# A minibinder for the Mesotoga S23 ribosomal protein

The target was the S23 ribosomal protein from Mesotoga.

Target sequence: MGKSFAKDVYELTSFFPSDEKFGLVAQLRRAAVSVVSNIAEGAGKKHKKDFDHFLYLARGSLNETVAQLEISFEFGYMNRDRLDHIEMKAESINKML

Starting binder sequence: MSEKTKKLKKELLKLKNELDDAIEKAEEKLNDSDDDDDNKEIAKSMIKVLKDIADTLKKLINA

Modelled complex:
């Protein structure tokens, strides 16, 4: 559901200058780094409740990362089989939480 | 190779390197943790997705 909305937004903005490819890379970078930052911060905590909190934040960032990756691949940069594999792993993680 | 393609590959390489470094740091913190096995497995699964993304970036850079 959120994936289709993000795709629609990026397609509408594709009428703007050609730098949108670089903007998508920057957004992907920030989202992916946020996943790692939240995991590292949670792993530094001594209490399970604190780690749970940071894992929920990391999940949000992971979903954003996958959405940005989907948009990048719909512009023709990668094959669908790799994207589907990544999406299946992300969905499995969402079910664990 | 066009200048736009060369610039895009350079930005993708920068992203891959940052992701590789961040993954390594997260794995070190996770390995040092005395945490709940369930939370560790969830974090490891997230790291595996990030590693798949890094591998995808590598293949894109080399295409």
């Amino acid at each position: 559901m959120g994936k289709s909305f993000a795709k629609d937004v990026y397609e509408l903005t594709s009428f703007f200058p050609s730098d949108e490819k670089f903007g998508l890379v920057a957004q992907l970078r920030r989202a992916a780094v946020s996943v790692v930052s939240n995991i590292a911060e949670g792993a530094g905590k001594k209490h399970k409740k604190d780690f749970d909190h940071f894992l929920y934040l990391a999940r949000g960032s992971l979903n954003e990362t996958v959405a940005q990756l989907e948009i990048s691949f719909e512009f023709g940069y990668m094959n669908r089989d790799r994207l589907d594999h990544i999406e299946m792993k992300a969905e499995s993680i969402n079910k664990m939480l | 190779m066009s200048e736009k393609t060369k610039k895009l590959k350079k930005e993708l390489l920068k992203l891959k390197n940052e992701l590789d470094d961040a993954i390594e740091k997260a794995e070190e913190k996770l390995n040092d943790s005395d945490d709940d096995d369930d939370n560790k497995e969830i974090a490891k699964s997230m790291i595996k997705v990030l590693k798949d993304i890094a591998d995808t970036l590598k293949k894109l850079i080399n295409a």

All structures and binding effects here are computed estimates that only experiments could confirm.

## The two helices

Replacing binder residues with Lys4Glu and Leu50Val appeared to improve predicted binding, and this variant became the incumbent, the best design so far. The starting binder had not been placed reliably on the target. Now Glu4, in helix 1, lay against target Ser18 and formed a salt bridge with Lys21, while Val50, in helix 2, rested on target Val35 and Val36. Either replacement could have been responsible.

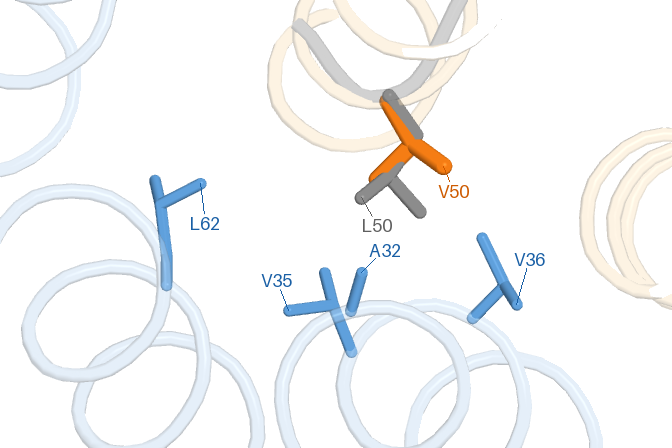
Leu50Val near target Ala32, Val35, Val36 and Leu62, with the old side chain gray, the new one orange and target residues blue. These views use one predicted model apiece and draw its polar contacts as dashes; the discussion ignores those that don't recur across predictions.

Predicted affinity following Leu30Ser turned out lower. Leu30, in helix 1, had leaned on target Phe51, and with serine the binding position became uncertain. A small polar side chain probably could not cover the aromatic ring as leucine had.

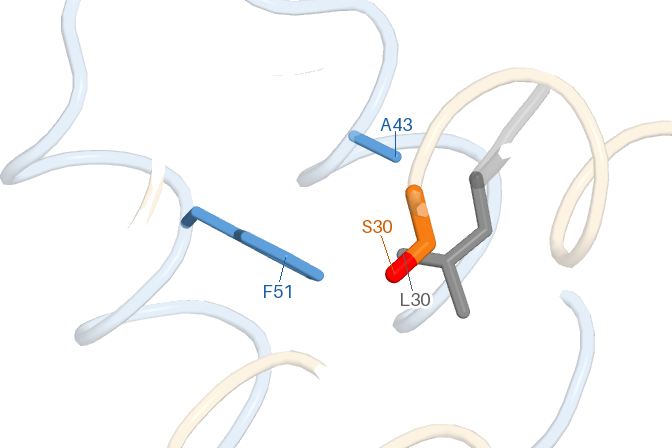
Leu30Ser beside target Ala43 and Phe51.

The Val50Lys variant was predicted to bind far worse, and it could not be docked convincingly. Target Val35 and Val36 had offered Val50 a hydrophobic surface, presumably a poor home for a long, charged side chain.

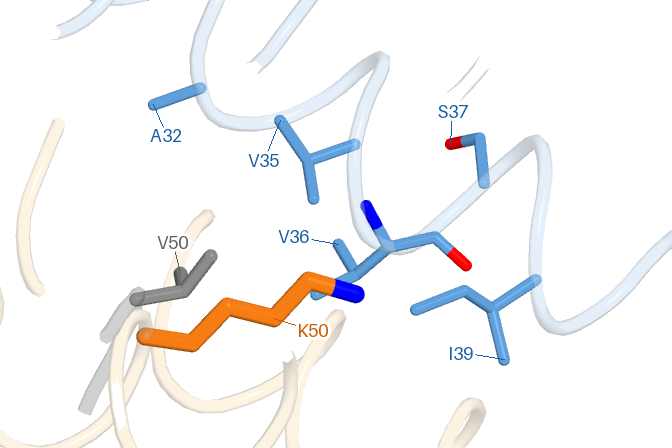
Val50Lys laid onto the earlier design's pose, with target Ala32, Val35, Val36, Ser37 and Ile39.

When Leu30Met and Val50Met were applied, predicted binding went down. The binder's placement again became doubtful, and with it the contacts of position 30 with target Phe51 and of position 50 with the target valines. Methionine is also hydrophobic, so shape or flexibility may have mattered at one or both sites.

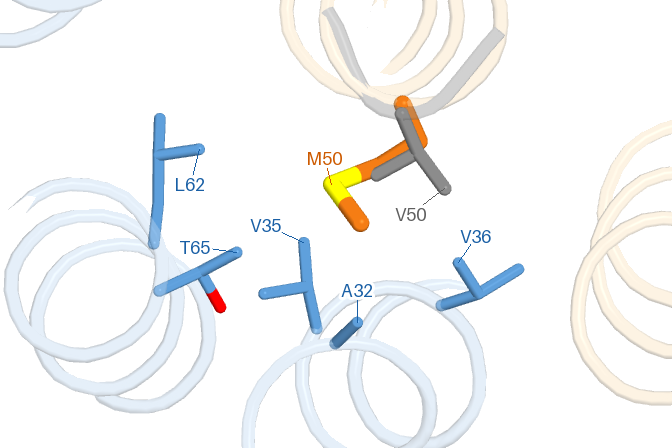
Val50Met among target Ala32, Val35, Val36, Leu62 and Thr65.

With Leu8Ile and Ile53Phe, modelled engagement with the target likely faded. Position 8 kept target Phe22 and added Lys21, while position 53 kept target Leu69 and added Leu28 and Ala32. However, binder Leu15 lost target Leu28, and binder Lys48 came near the like-charged target Lys89. The larger ring may have shifted the helices, though its effect was not isolated.

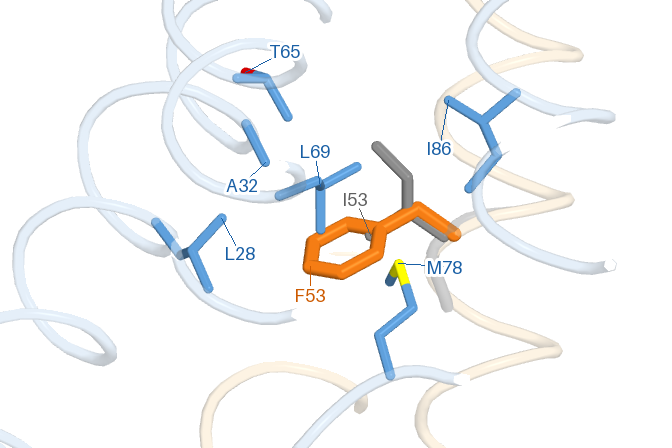
Ile53Phe with target Leu28, Ala32, Thr65, Leu69, Met78 and Ile86.

Leu15Tyr with Lys29Leu appeared to have no effect on predicted binding, and neither was kept. Leu15 had touched target Leu28 and Arg29, whereas tyrosine met Phe22, Ala26 and Arg29. Position 29 stayed on target Ala40. Gains and losses elsewhere along the helices may have cancelled out.

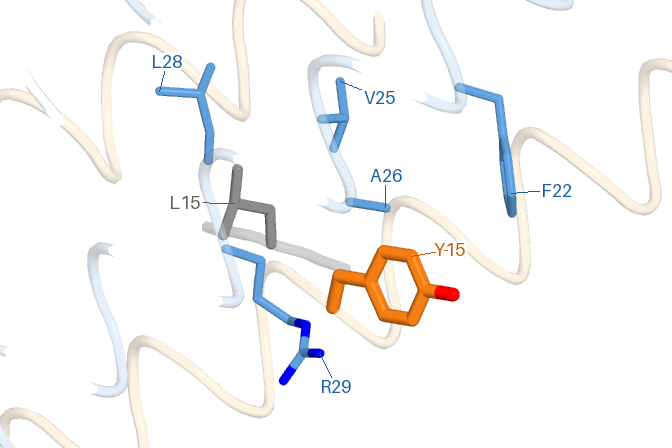
Leu15Tyr with target Phe22, Val25, Ala26, Leu28 and Arg29.

## The loop and helix 1

Predicted affinity following Asp35His turned out higher, making this the incumbent. In the binder's loop, aspartate had touched target Phe51 and hydrogen-bonded to the backbone of Gly44. Histidine lay against target Ala43 and Phe51 and bonded to the backbone of Gly42, Ala43 and Lys45. Binder Leu30 also reached target Ala43. A ring that can both stack and donate hydrogen bonds plausibly suited this helix end, outweighing a lost salt bridge between binder Asp55 and target Arg82.

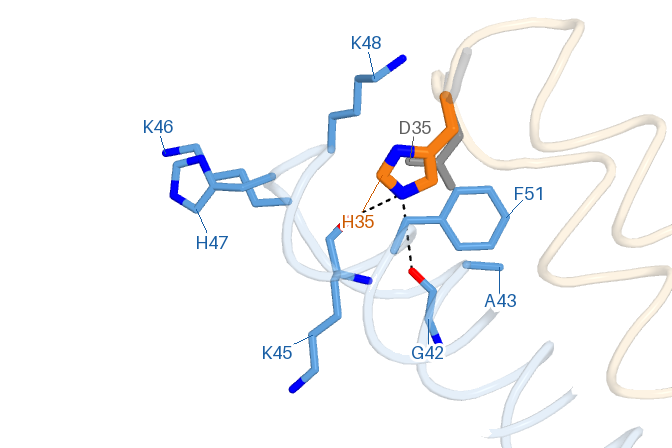
Asp35His with target Gly42, Ala43, Lys45, Lys46, His47, Lys48 and Phe51.

The Leu19Lys variant probably bound better, by the prediction, and took over as incumbent. Leucine had sat on target Ala32 and Val33, which lysine only grazed. Nearby, binder Lys9 and Leu12 gained target Phe22, while binder Lys7 and Glu11 left it and Glu11 lost its salt bridge to target Arg29. Lysine's own contacts did not explain the gain, but helix 1 may have settled differently.

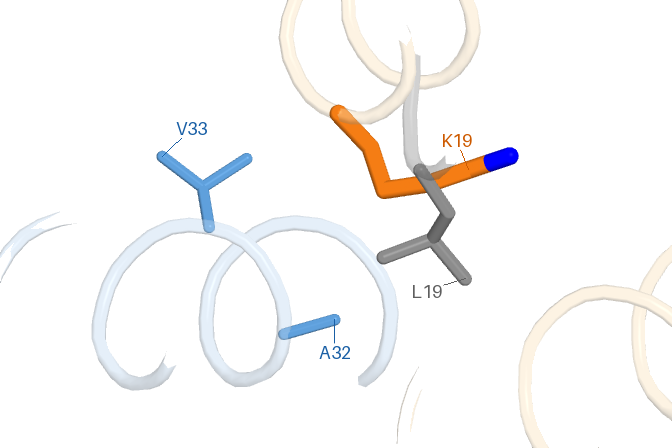
Leu19Lys beside target Ala32 and Val33.

When Leu12Trp and Ala22Ile were applied, predicted binding fell steeply. Leu12 had nestled against target Phe22, Val25 and Ala26, with a backbone hydrogen bond to Arg29, but tryptophan made no lasting contact. Position 22 stayed on target Val36, while binder Leu15 lost target Ala26 and Arg30. Added bulk at either site may have pushed helix 1 away.

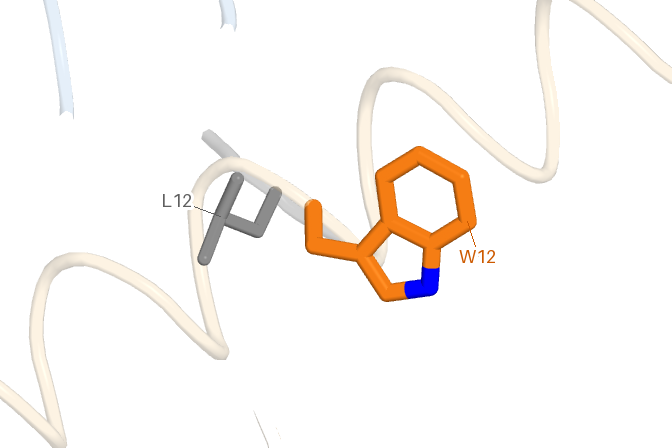
Leu12Trp, with the old binder laid onto the new pose and no target residue near enough to draw.

## Helix 2 and the outer positions

With Ile47Gln, Asp52Leu and Thr56Asp, modelled engagement likely weakened. Gln47 remained on target Ile39, but put a polar group against a hydrophobic partner. Leu52 touched target Ile86 and Lys89, giving up aspartate's salt bridge to that lysine. Asp56 turned threonine's hydrogen bond with target Arg82 into a salt bridge and also touched Met78. The new pairing apparently did not make up for the other changes.

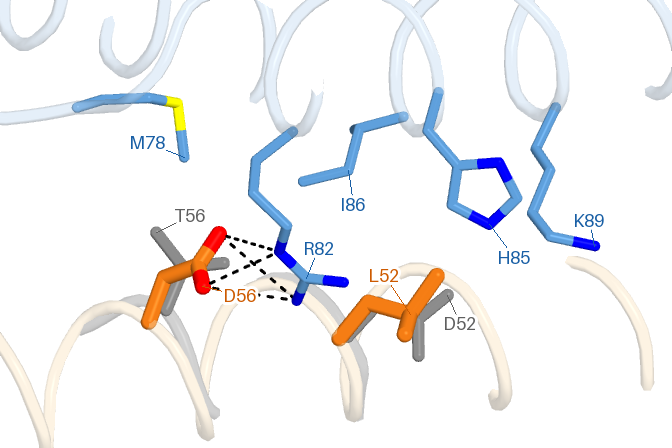
Asp52Leu and Thr56Asp with target Met78, Arg82, His85, Ile86 and Lys89.

Asn39Lys, Ser45Ala and Lys48Ser together appeared to improve predicted binding, and all passed into the incumbent. Lys39 kept asparagine's contacts with target Phe51 and Leu55 and exchanged a hydrogen bond to target Asp52 for a salt bridge. Ala45, like serine, rested on target Ile93. Ser48 hydrogen-bonded to target Lys89, where lysine had set like charges together. Binder Asp36 also paired with target Lys48. Better charge matching was a plausible cause, though no replacement was tested alone.

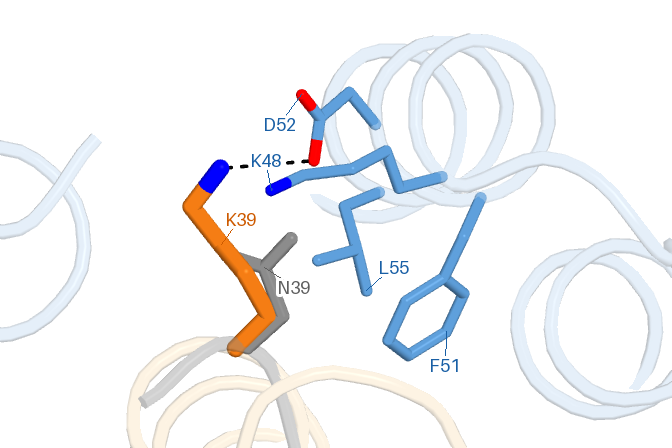
Asn39Lys with target Lys48, Phe51, Asp52 and Leu55.

Predicted affinity following Lys6Ile turned out essentially unchanged, so the incumbent stayed. Neither side chain at this helix 1 position held a contact with the target, so the added hydrophobicity presumably had nothing to act on.

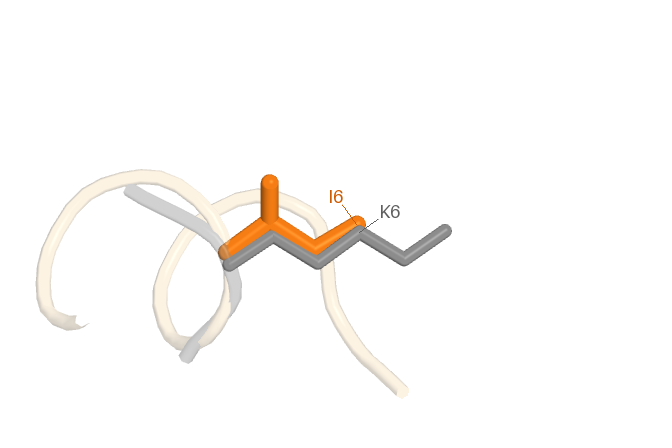
Lys6Ile, with the old binder laid onto the new pose and no target residue within drawing range.

The Met46Trp variant probably bound worse, according to the prediction. Methionine had reached among target Ile39, Ala58, Arg59, Leu62 and Ile93. Tryptophan kept these and added Leu55 and Leu97, but binder Ala26 lost target Val36 and binder Asp52 lost target Ile86. The rigid ring may have overfilled the pocket and loosened the fit elsewhere.

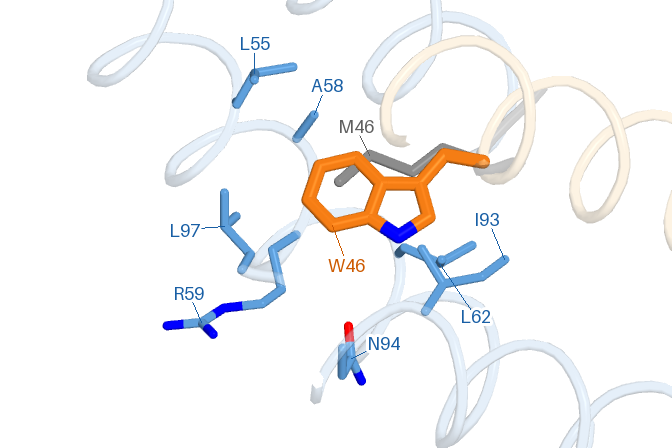
Met46Trp among target Leu55, Ala58, Arg59, Leu62, Ile93, Asn94 and Leu97.

When Glu11Tyr, Lys14Ser and Ile42Thr were applied, predicted binding stayed flat, and none was retained. Tyr11 hydrogen-bonded to target Arg30 in place of glutamate's salt bridge. Position 14 had no regular partner before or after, and Thr42 touched target Met96 and Leu97 as isoleucine had. Keeping the same partners probably explained the tie.

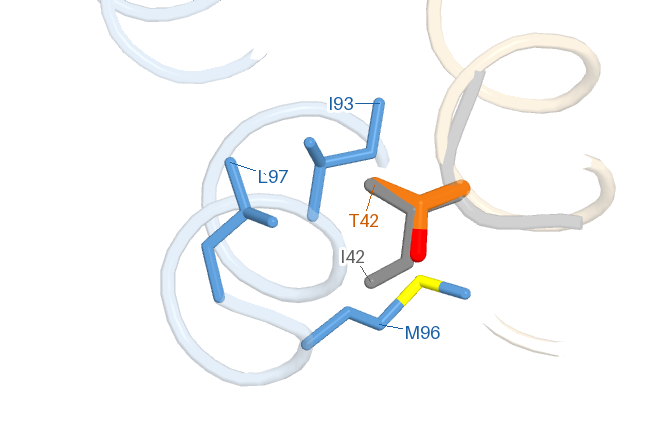
Ile42Thr beside target Ile93, Met96 and Leu97.

## The helix 1 face and its margins

With Lys7Ala, modelled engagement likely remained steady, and the incumbent stood. Neither lysine nor alanine made persistent contact with the target. Binder Ile53 lost target Leu69 and binder Thr56 lost its packing against target Arg82, at no evident cost.

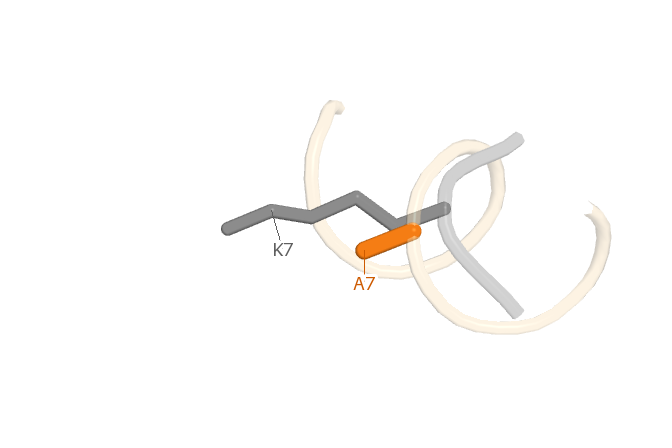
Lys7Ala, with no target residue close enough to show.

Ala22Gly appeared to impair predicted binding severely. Alanine had only brushed target Val33 and Val36, and glycine brushed Val36 alone. Further along, binder Glu11 lost its salt bridge to target Arg30, and binder Leu15 lost target Ala26 and Arg30. So light a contact hardly explained the drop. Glycine favors helices much less than alanine does and may have unsettled helix 1.

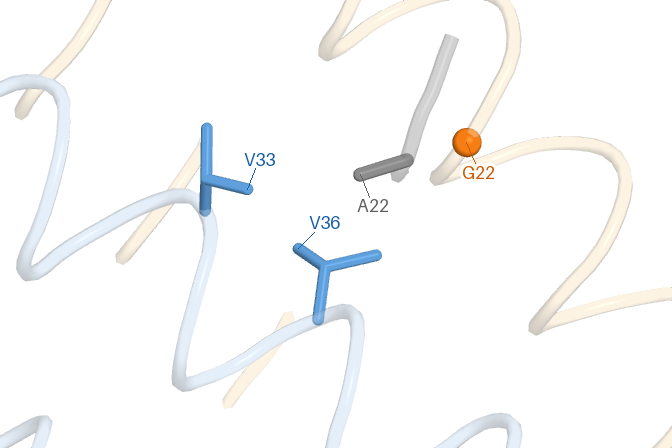
Ala22Gly beside target Val33 and Val36.

Predicted affinity following Leu15Trp turned out much lower. Leucine had fitted against target Ala26, Arg29 and Arg30. Tryptophan kept only Arg29, with a hydrogen bond to its backbone. Binder Leu12 came off target Phe22 and Ala26, and the salt bridge from binder Glu11 to target Arg30 disappeared. Tyrosine had been tolerated here in an earlier paired variant, so tryptophan's wider ring system was a likelier problem than aromatic character itself.

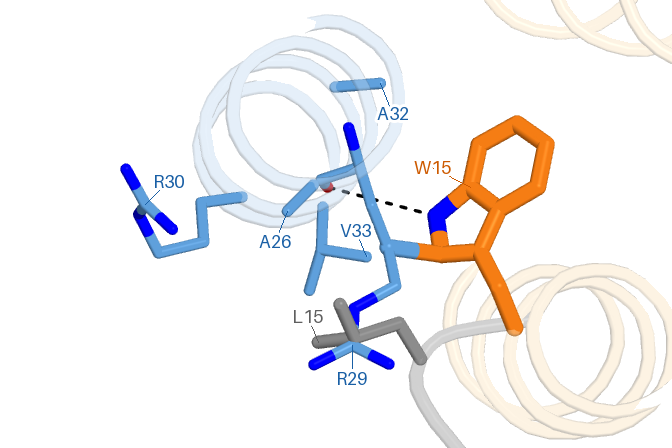
Leu15Trp with target Ala26, Arg29, Arg30, Ala32 and Val33.

The Glu11Tyr variant was predicted to bind about equally and was not carried forward. Made alone, it traded the salt bridge to target Arg30 for glancing contact with Ala26 and Arg30. That salt bridge therefore seemed dispensable.

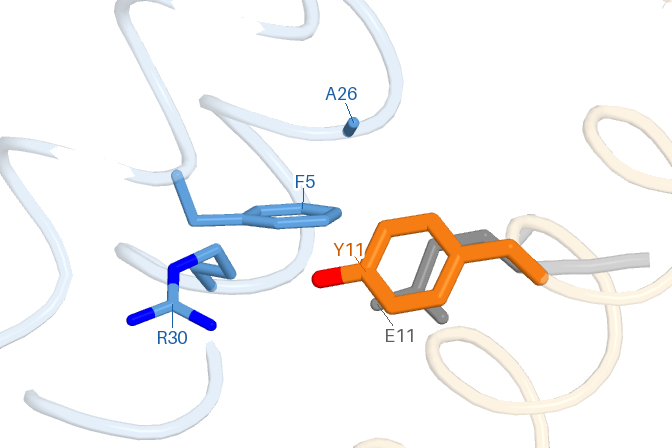
Glu11Tyr with target Phe5, Ala26 and Arg30.

When Glu28Gln and Ile42Thr were applied, predicted binding held level, leaving the incumbent in place. Position 28 had no stable target partner with either residue. Thr42 again kept target Met96 and Leu97, suggesting that a smaller branched side chain sufficed there.

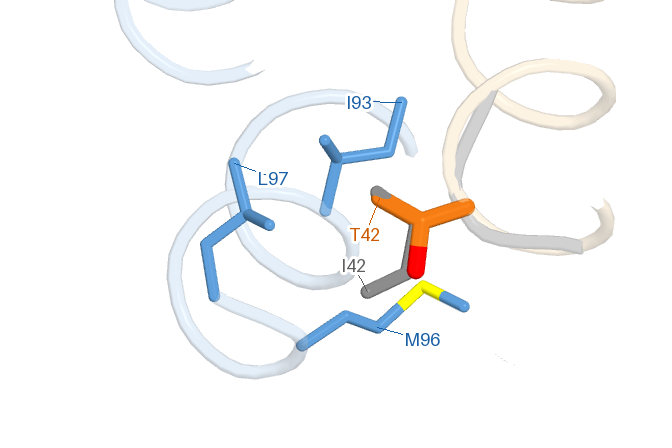
Ile42Thr next to target Ile93, Met96 and Leu97.

## The whole interface

The best design carried Lys4Glu, Leu19Lys, Asp35His, Asn39Lys, Ser45Ala, Lys48Ser and Leu50Val. It was predicted to bind far better than the start, with a confidently modelled interface.

Final binder sequence: MSEETKKLKKELLKLKNEKDDAIEKAEEKLNDSDHDDDKKEIAKAMISVVKDIADTLKKLINA

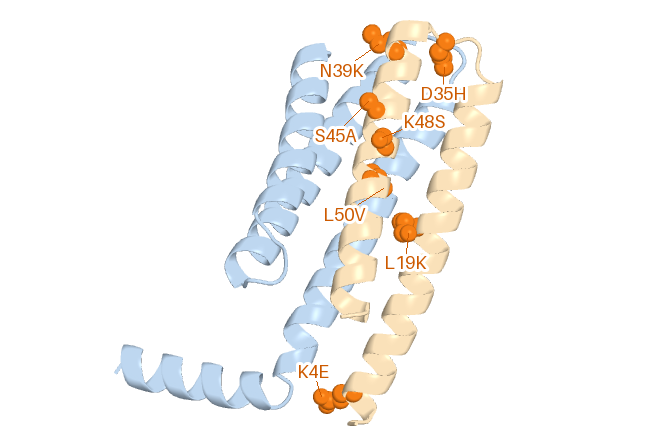
The final complex, with the target pale blue, the binder pale orange and side chains that differ from the start as orange spheres.

The predictions favored a hydrophobic core of moderately sized side chains. In binder helix 1, this meant Leu12 and Leu15 against the target stretch from Phe22 to Arg30, Leu30 against target Phe51, and helix-supporting alanine at position 22. In helix 2, it meant flexible Met46 in the pocket around target Leu62 and Ile93, compact Val50 on target Val35 and Val36, and Ile53 by target Leu69.

Around that core, they favored histidine at binder position 35 for the target backbone near Ala43, and lysine over leucine at position 19. The preferred combination also had binder Lys39 opposite target Asp52, and binder Ser48 and Asp52 facing target Lys89. Binder Glu4 was less certain, since it ended up near the like-charged target Asp19. Binder positions 6, 7, 11, 14, 28 and 42 tolerated the replacements tried.

The predictions argued against tryptophan at binder positions 15 and 46, glycine at 22, serine at 30 and lysine at 50. Extra bulk at 12, 22 or 53 was also suspect, although it was only tried in combinations. Reaching more target residues with a larger side chain did not by itself improve predicted binding.